# Edits to an antibody Fv against an archaeal ubiquitin-like protein

The target is a ubiquitin-like domain-containing protein from a Nitrososphaeria archaeon, possibly a single domain of it.

Target sequence: MGCPWFLVLSTELRVVVVPLVGRPRRIVVETDPRAPVSSLKEAVCRLLNLPVESFRLAFRGRVLSDSASLEEEGVREGESYYLFPGVVGG

Starting Fv: VH: EVQLQQSGPELVKPGASVKISCKASGYDFTFSFINWMKQSPEKSLEWIGEIFAYNDDTTDNQKFKAKATLTVDKSSSTAYMQLKSLTSEDSAVYYCARAGFNYWGQGTSVTVSS VL: DIVLTQSPASLAVSLGQRATISCRASESLDPDLGGSVQWYQQKPGQPPKVLIYAAEILNSGVPARFSGSGSGTDFSLNIHPVEEDDIAMYFCQQRDNKLLTFGGGTKLEIK

Numbering is sequential along each chain. All structures, and all gains, losses and ties, come from computation rather than measurement.

The site centers on a target helix bearing Glu42 and Arg46. The heavy chain meets this helix and nearby target Leu9, Pro36 and Glu53. The light chain covers the target stretch from Asn49 to Phe55 and reaches Trp5, Arg23 and Arg25. Each candidate is made from, and compared with, the best design so far, called the baseline.

## Light-chain G34S

Light-chain Gly34, in CDR-L1, only grazes target Arg25, Leu48 and Asn49. Replacing it with serine is computed to be favorable, and the edit enters the baseline.

The serine makes no lasting target contact. Heavy-chain Ala99 moves from target Glu42 to Arg46, heavy-chain Ser32 loses its hydrogen bond to Glu42, and heavy-chain Phe31 leaves target Asp32. These shifts do not explain the gain, though serine may restrain a flexible loop.

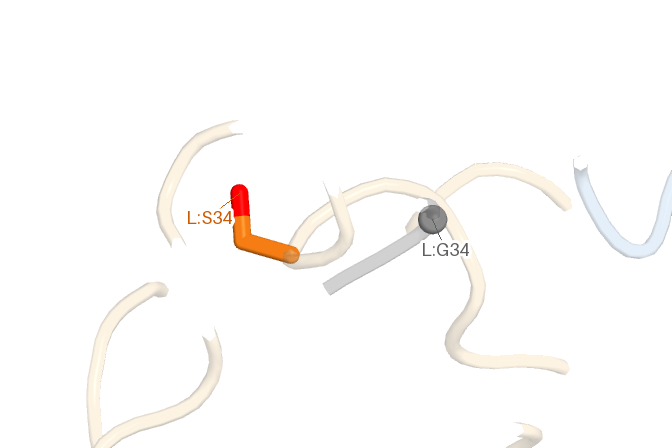
Light-chain G34S, with the old binder laid onto the new pose, shows the old residue in gray and the new in orange, with no target residue (blue in close-ups) near enough to draw. The close-ups each come from a single predicted structure, whose polar contacts are dashed; the discussion ignores those that don't recur across predictions.

## Heavy-chain E50L and light-chain L33I

Heavy-chain Glu50, in CDR-H2, forms a salt bridge with target Arg46, while light-chain Leu33, in CDR-L1, rests against target Trp5. The pair is computed to be strongly unfavorable and is discarded.

No reliable binding pose emerges. Leucine cannot offset the charge of target Arg46, which lies near the similarly charged light-chain Arg95. This is a plausible cause, but the isoleucine may also contribute.

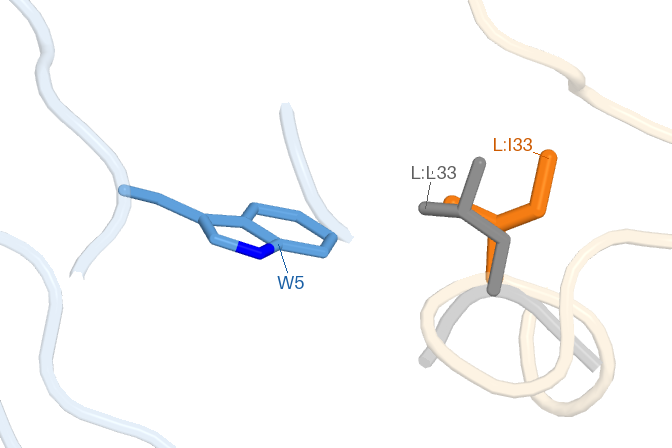
Light-chain L33I is laid onto the earlier pose beside target Trp5.

## Heavy-chain F31L and R98H

Heavy-chain Phe31, in CDR-H1, covers target Ala35, Pro36 and Ser39. Heavy-chain Arg98, in CDR-H3, forms salt bridges with target Glu42 and Glu53. This candidate is computed to be highly unfavorable, so the baseline stands.

The Fv cannot be placed with confidence. Histidine, shorter and mostly neutral, probably cannot span the glutamates, and leucine offers less surface than phenylalanine. The two effects cannot be separated.

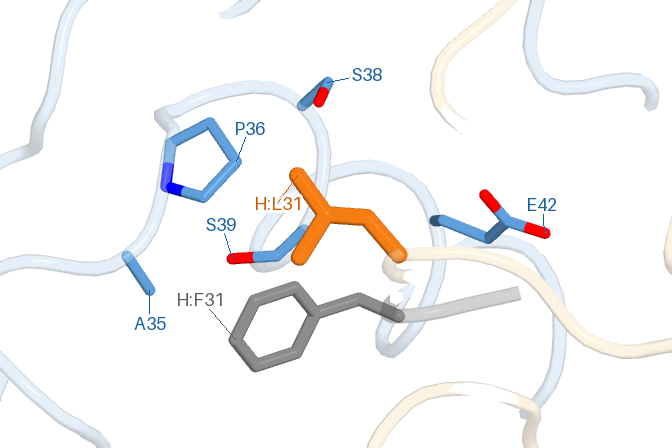
Heavy-chain F31L is laid onto the earlier pose near target Ala35, Pro36 and Ser39.

## Heavy-chain F33L and R98E

Heavy-chain Phe33, in CDR-H1, lies against target Glu42, Ala43 and Arg46, with a backbone hydrogen bond to Glu42. Heavy-chain Arg98 pairs with target Glu42 and Glu53. Together the edits are computed to be strongly unfavorable, and neither is kept.

The pose is uncertain. Charge reversal would put a carboxylate between acidic residues, making repulsion likely, and losing the aromatic ring may add to the cost.

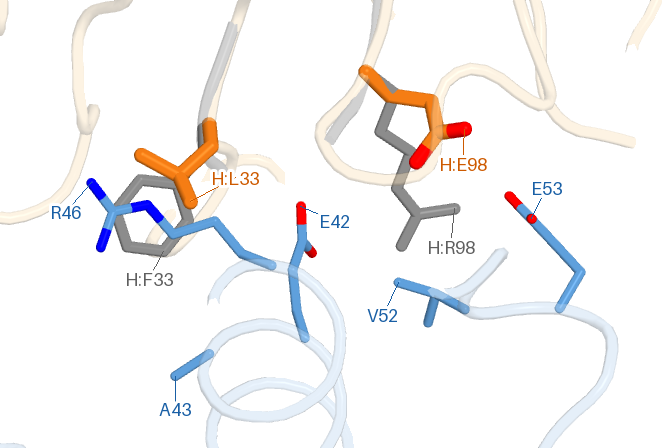
Heavy-chain F33L and R98E are laid onto the earlier pose near target Glu42, Arg46 and Glu53.

## Light-chain N59K

Light-chain Asn59, in CDR-L2, hydrogen-bonds to target Ser54. Lysine here is computed to be unfavorable by a large margin and is not retained.

No dependable pose is found. The long, charged side chain probably cannot reproduce the geometry of the short amide's hydrogen bond.

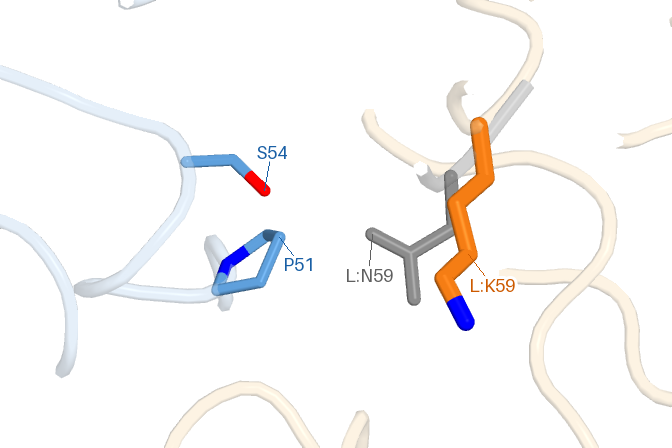
Light-chain N59K appears with target Pro51 and Ser54.

## Heavy-chain F33E and light-chain L33K

Heavy-chain Phe33 contacts target Glu42, Ala43 and Arg46, and light-chain Leu33 contacts target Trp5. Giving both positions a charge is computed to be very unfavorable, leaving the baseline unchanged.

The complex has no well-defined arrangement. Both edits may sacrifice nonpolar packing, and the new glutamate could repel target Glu42, but neither can be singled out.

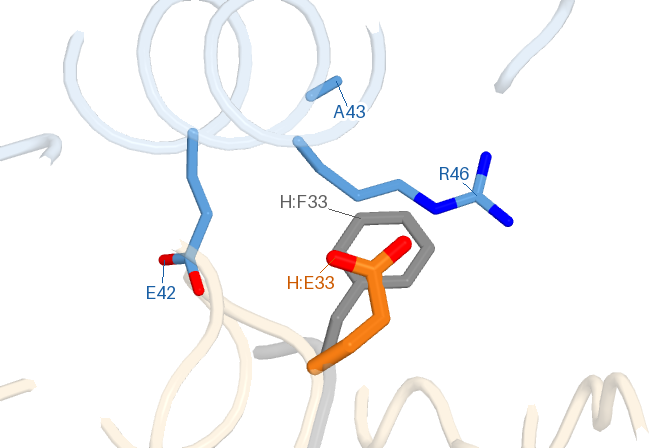
Heavy-chain F33E is laid onto the earlier pose beside target Glu42, Ala43 and Arg46.

## Heavy-chain D57V

Heavy-chain Asp57, in CDR-H2, has no persistent contact with the target. On this baseline, valine is computed to be strongly unfavorable and is set aside.

The valine also makes no stable contact. Heavy-chain Phe31 regains target Asp32, and heavy-chain Ala99 regains target Glu42. These contacts do not account for the loss.

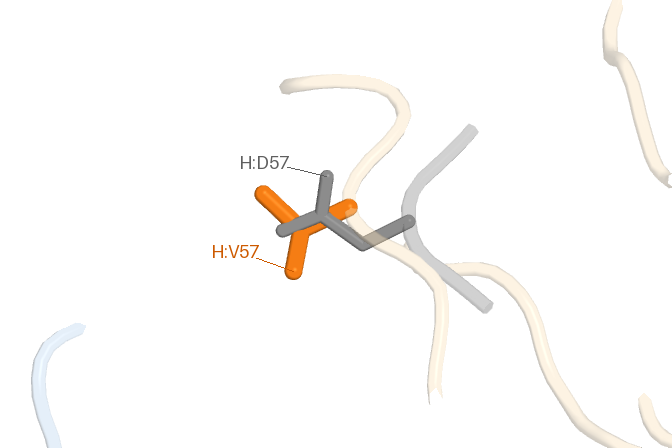
Heavy-chain D57V is shown with no target residue close enough to draw.

## Light-chain N59Y

This edit puts tyrosine in place of light-chain Asn59, the hydrogen-bond partner of target Ser54. It is computed to be unfavorable, and asparagine stays.

The tyrosine leans on target Pro51 but loses the hydrogen bond, while heavy-chain Phe33 leaves target Ala43. The new packing may explain why tyrosine costs less than lysine, though both results suggest a preference for the small amide.

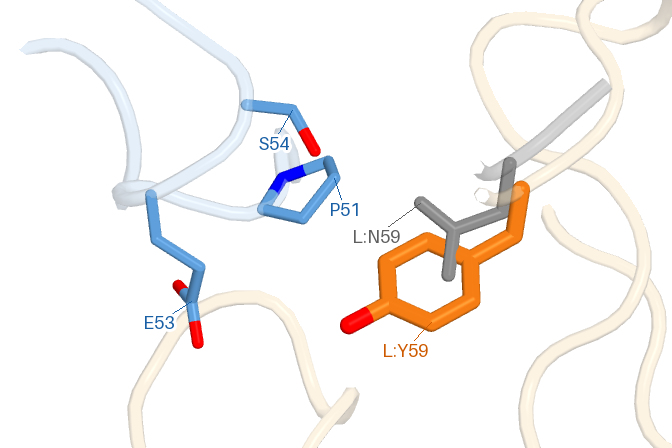
Light-chain N59Y appears with target Pro51, Glu53 and Ser54.

## Heavy-chain A99T and N102S

In CDR-H3, heavy-chain Ala99 touches target Arg46, while heavy-chain Asn102 touches target Pro51 and hydrogen-bonds to Glu53. The combination is computed to be favorable, and both edits join light-chain G34S in the baseline.

The threonine hydrogen-bonds to target Glu42 and fits against Cys45 and Arg46, whereas the serine only brushes Pro51 and Glu53. Heavy-chain Ser32 now also bonds to target Glu42, and heavy-chain Phe31 reaches target Leu9. Heavy-chain Phe33 loses its bond to target Glu42 and its contact with Ala43. Threonine's hydroxyl and methyl groups plausibly suit this partly polar surface, but the gain can be assigned only to the pair.

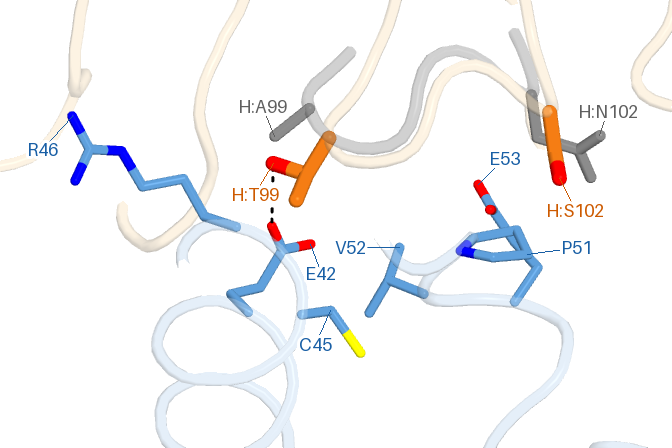
Heavy-chain A99T and N102S appear with target Glu42, Cys45, Arg46, Pro51 and Glu53.

## Heavy-chain Y54R

Heavy-chain Tyr54, in CDR-H2, sits against target Leu9. Arginine is computed to be highly unfavorable and is dropped.

It finds no steady partner, and heavy-chain Phe31 also loses target Leu9, although heavy-chain Thr99 adds packing against target Glu42. A charged group is probably a poor cover for the nonpolar leucine.

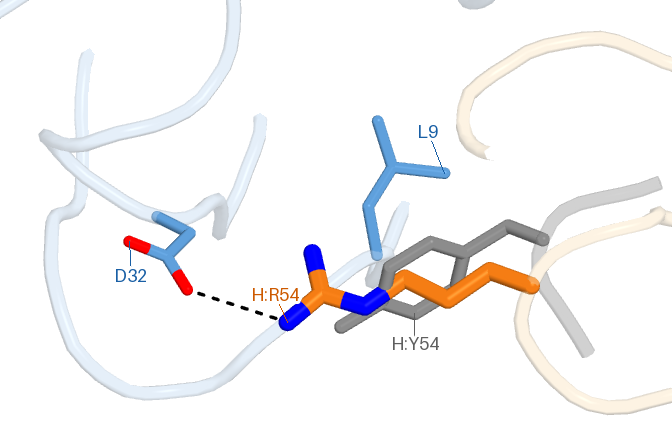
Heavy-chain Y54R appears with target Leu9 and Asp32.

## Light-chain N97H

Light-chain Asn97, in CDR-L3, makes marginal contact with target Leu47. The change to histidine is computed to be about neutral, so the baseline keeps asparagine.

The histidine meets target Trp5, while heavy-chain Ser32 loses its hydrogen bond to target Glu42. These changes may cancel, or both may matter little.

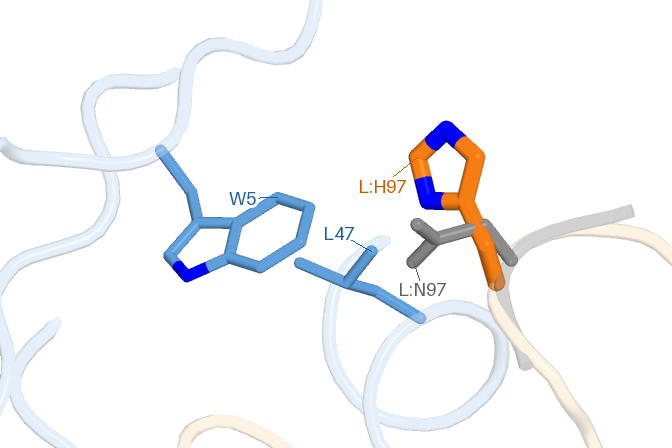
Light-chain N97H appears with target Trp5 and Leu47.

## Heavy-chain F33D and light-chain N59Y

Heavy-chain Phe33 now rests on target Arg46, and light-chain Asn59 still bonds to target Ser54. The candidate is computed to be strongly unfavorable and is not carried forward.

Its pose is unresolved. Because N59Y alone has a smaller cost, replacing the ring with aspartate probably adds harm, although that comparison spans different baselines.

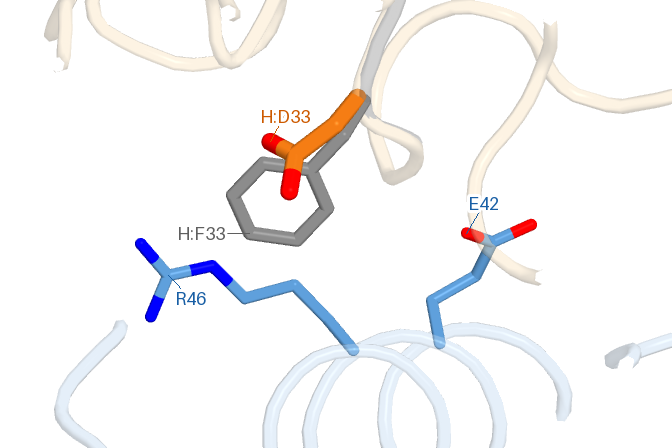
Heavy-chain F33D is laid onto the earlier pose beside target Glu42 and Arg46.

## Heavy-chain F52L

Heavy-chain Phe52, in CDR-H2, presses against target Leu9. Leucine is computed to be very unfavorable, and phenylalanine remains.

The pose shifts, the new side chain holds no steady contact, and heavy-chain Phe31 and Tyr54 both lose target Leu9. The ring appears to support an aromatic cluster that a smaller hydrophobic residue cannot maintain.

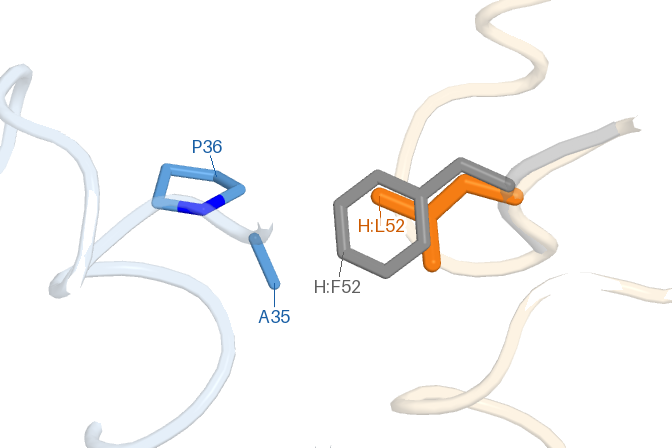
Heavy-chain F52L, with the old binder laid onto the new pose, appears near target Ala35 and Pro36.

## Light-chain Y53V

Light-chain Tyr53, a framework residue, lies across target Leu50, Pro51 and Phe55. Valine at this position is computed to be strongly unfavorable, so the baseline retains tyrosine.

The Fv settles into no clear pose. The short, branched side chain probably cannot reach across the nonpolar patch that the ring covers.

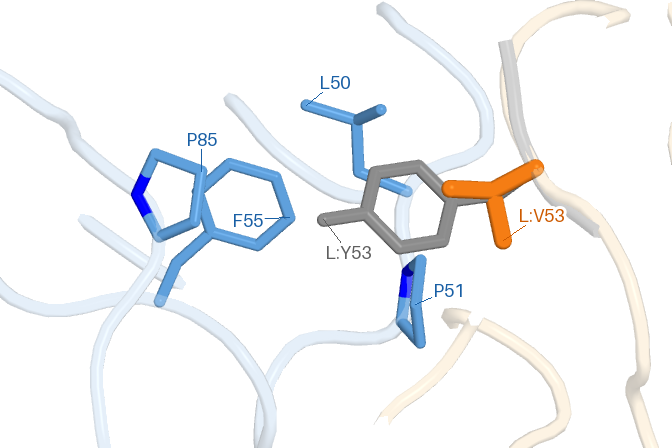
Light-chain Y53V is laid onto the earlier pose near target Leu50, Pro51, Phe55 and Pro85.

## Heavy-chain D57V on the baseline with A99T and N102S

Heavy-chain Asp57 still lacks a stable target contact. Here the change to valine is computed to be favorable, and it enters the baseline.

The valine nestles against target Trp5 and Phe6, an aromatic patch likely to suit it better than aspartate. Heavy-chain Ser32 loses its hydrogen bond to target Glu42, and light-chain Gln38 loses its packing against target Asn49. The same edit is strongly unfavorable without the CDR-H3 pair, which may adjust the pose enough to bring the patch within reach.

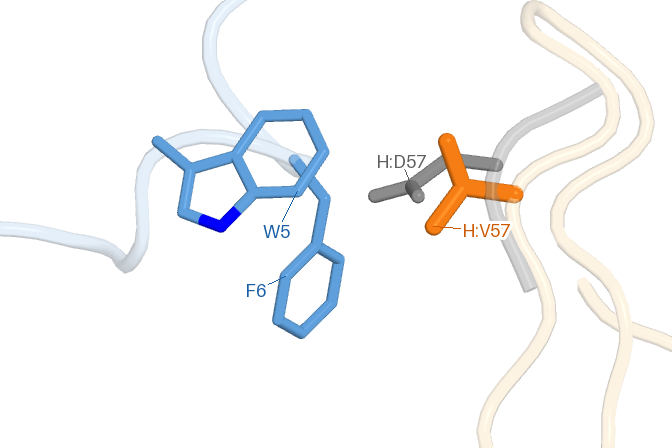
Heavy-chain D57V appears with target Trp5 and Phe6.

## Final design: heavy-chain D57V, A99T and N102S with light-chain G34S

The best design overall carries these four edits. It is computed to be strongly favorable relative to the starting Fv, and its interface is predicted with confidence.

Final Fv: VH: EVQLQQSGPELVKPGASVKISCKASGYDFTFSFINWMKQSPEKSLEWIGEIFAYNDVTTDNQKFKAKATLTVDKSSSTAYMQLKSLTSEDSAVYYCARTGFSYWGQGTSVTVSS VL: DIVLTQSPASLAVSLGQRATISCRASESLDPDLSGSVQWYQQKPGQPPKVLIYAAEILNSGVPARFSGSGSGTDFSLNIHPVEEDDIAMYFCQQRDNKLLTFGGGTKLEIK

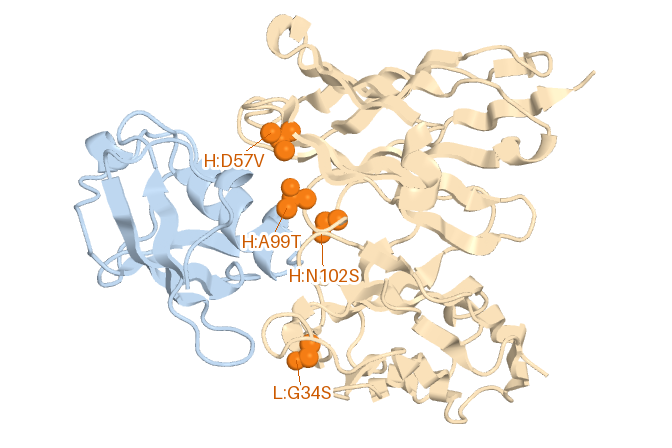
The whole final complex shows the target in pale blue and the binder in pale orange, with the side chains that differ from the start as orange spheres.

## What the predictions favor against this target

At the central helix, the predictions favor complementary charges: heavy-chain Glu50 against target Arg46, and heavy-chain Arg98 between target Glu42 and Glu53. Beside them, heavy-chain Phe33 supplies a ring against target Phe6, Leu7 and Arg46, and heavy-chain Thr99, introduced with Ser102, supplies a hydrogen bond to target Glu42. All of these positions change only in paired edits, so their individual roles are inferred.

Single edits support aromatic rings over the nonpolar patches, with heavy-chain Phe52 and Tyr54 on target Leu9 and light-chain Tyr53 on target Leu50, Pro51 and Phe55. They also favor the small amide of light-chain Asn59 next to target Ser54, and serine over glycine at light-chain position 34. Valine at heavy-chain position 57 is favored only on the baseline where it reaches target Trp5 and Phe6.

The predictions argue against replacing these rings with smaller or charged side chains, removing or reversing the salt-bridging charges, and putting a long or bulky residue at light-chain position 59.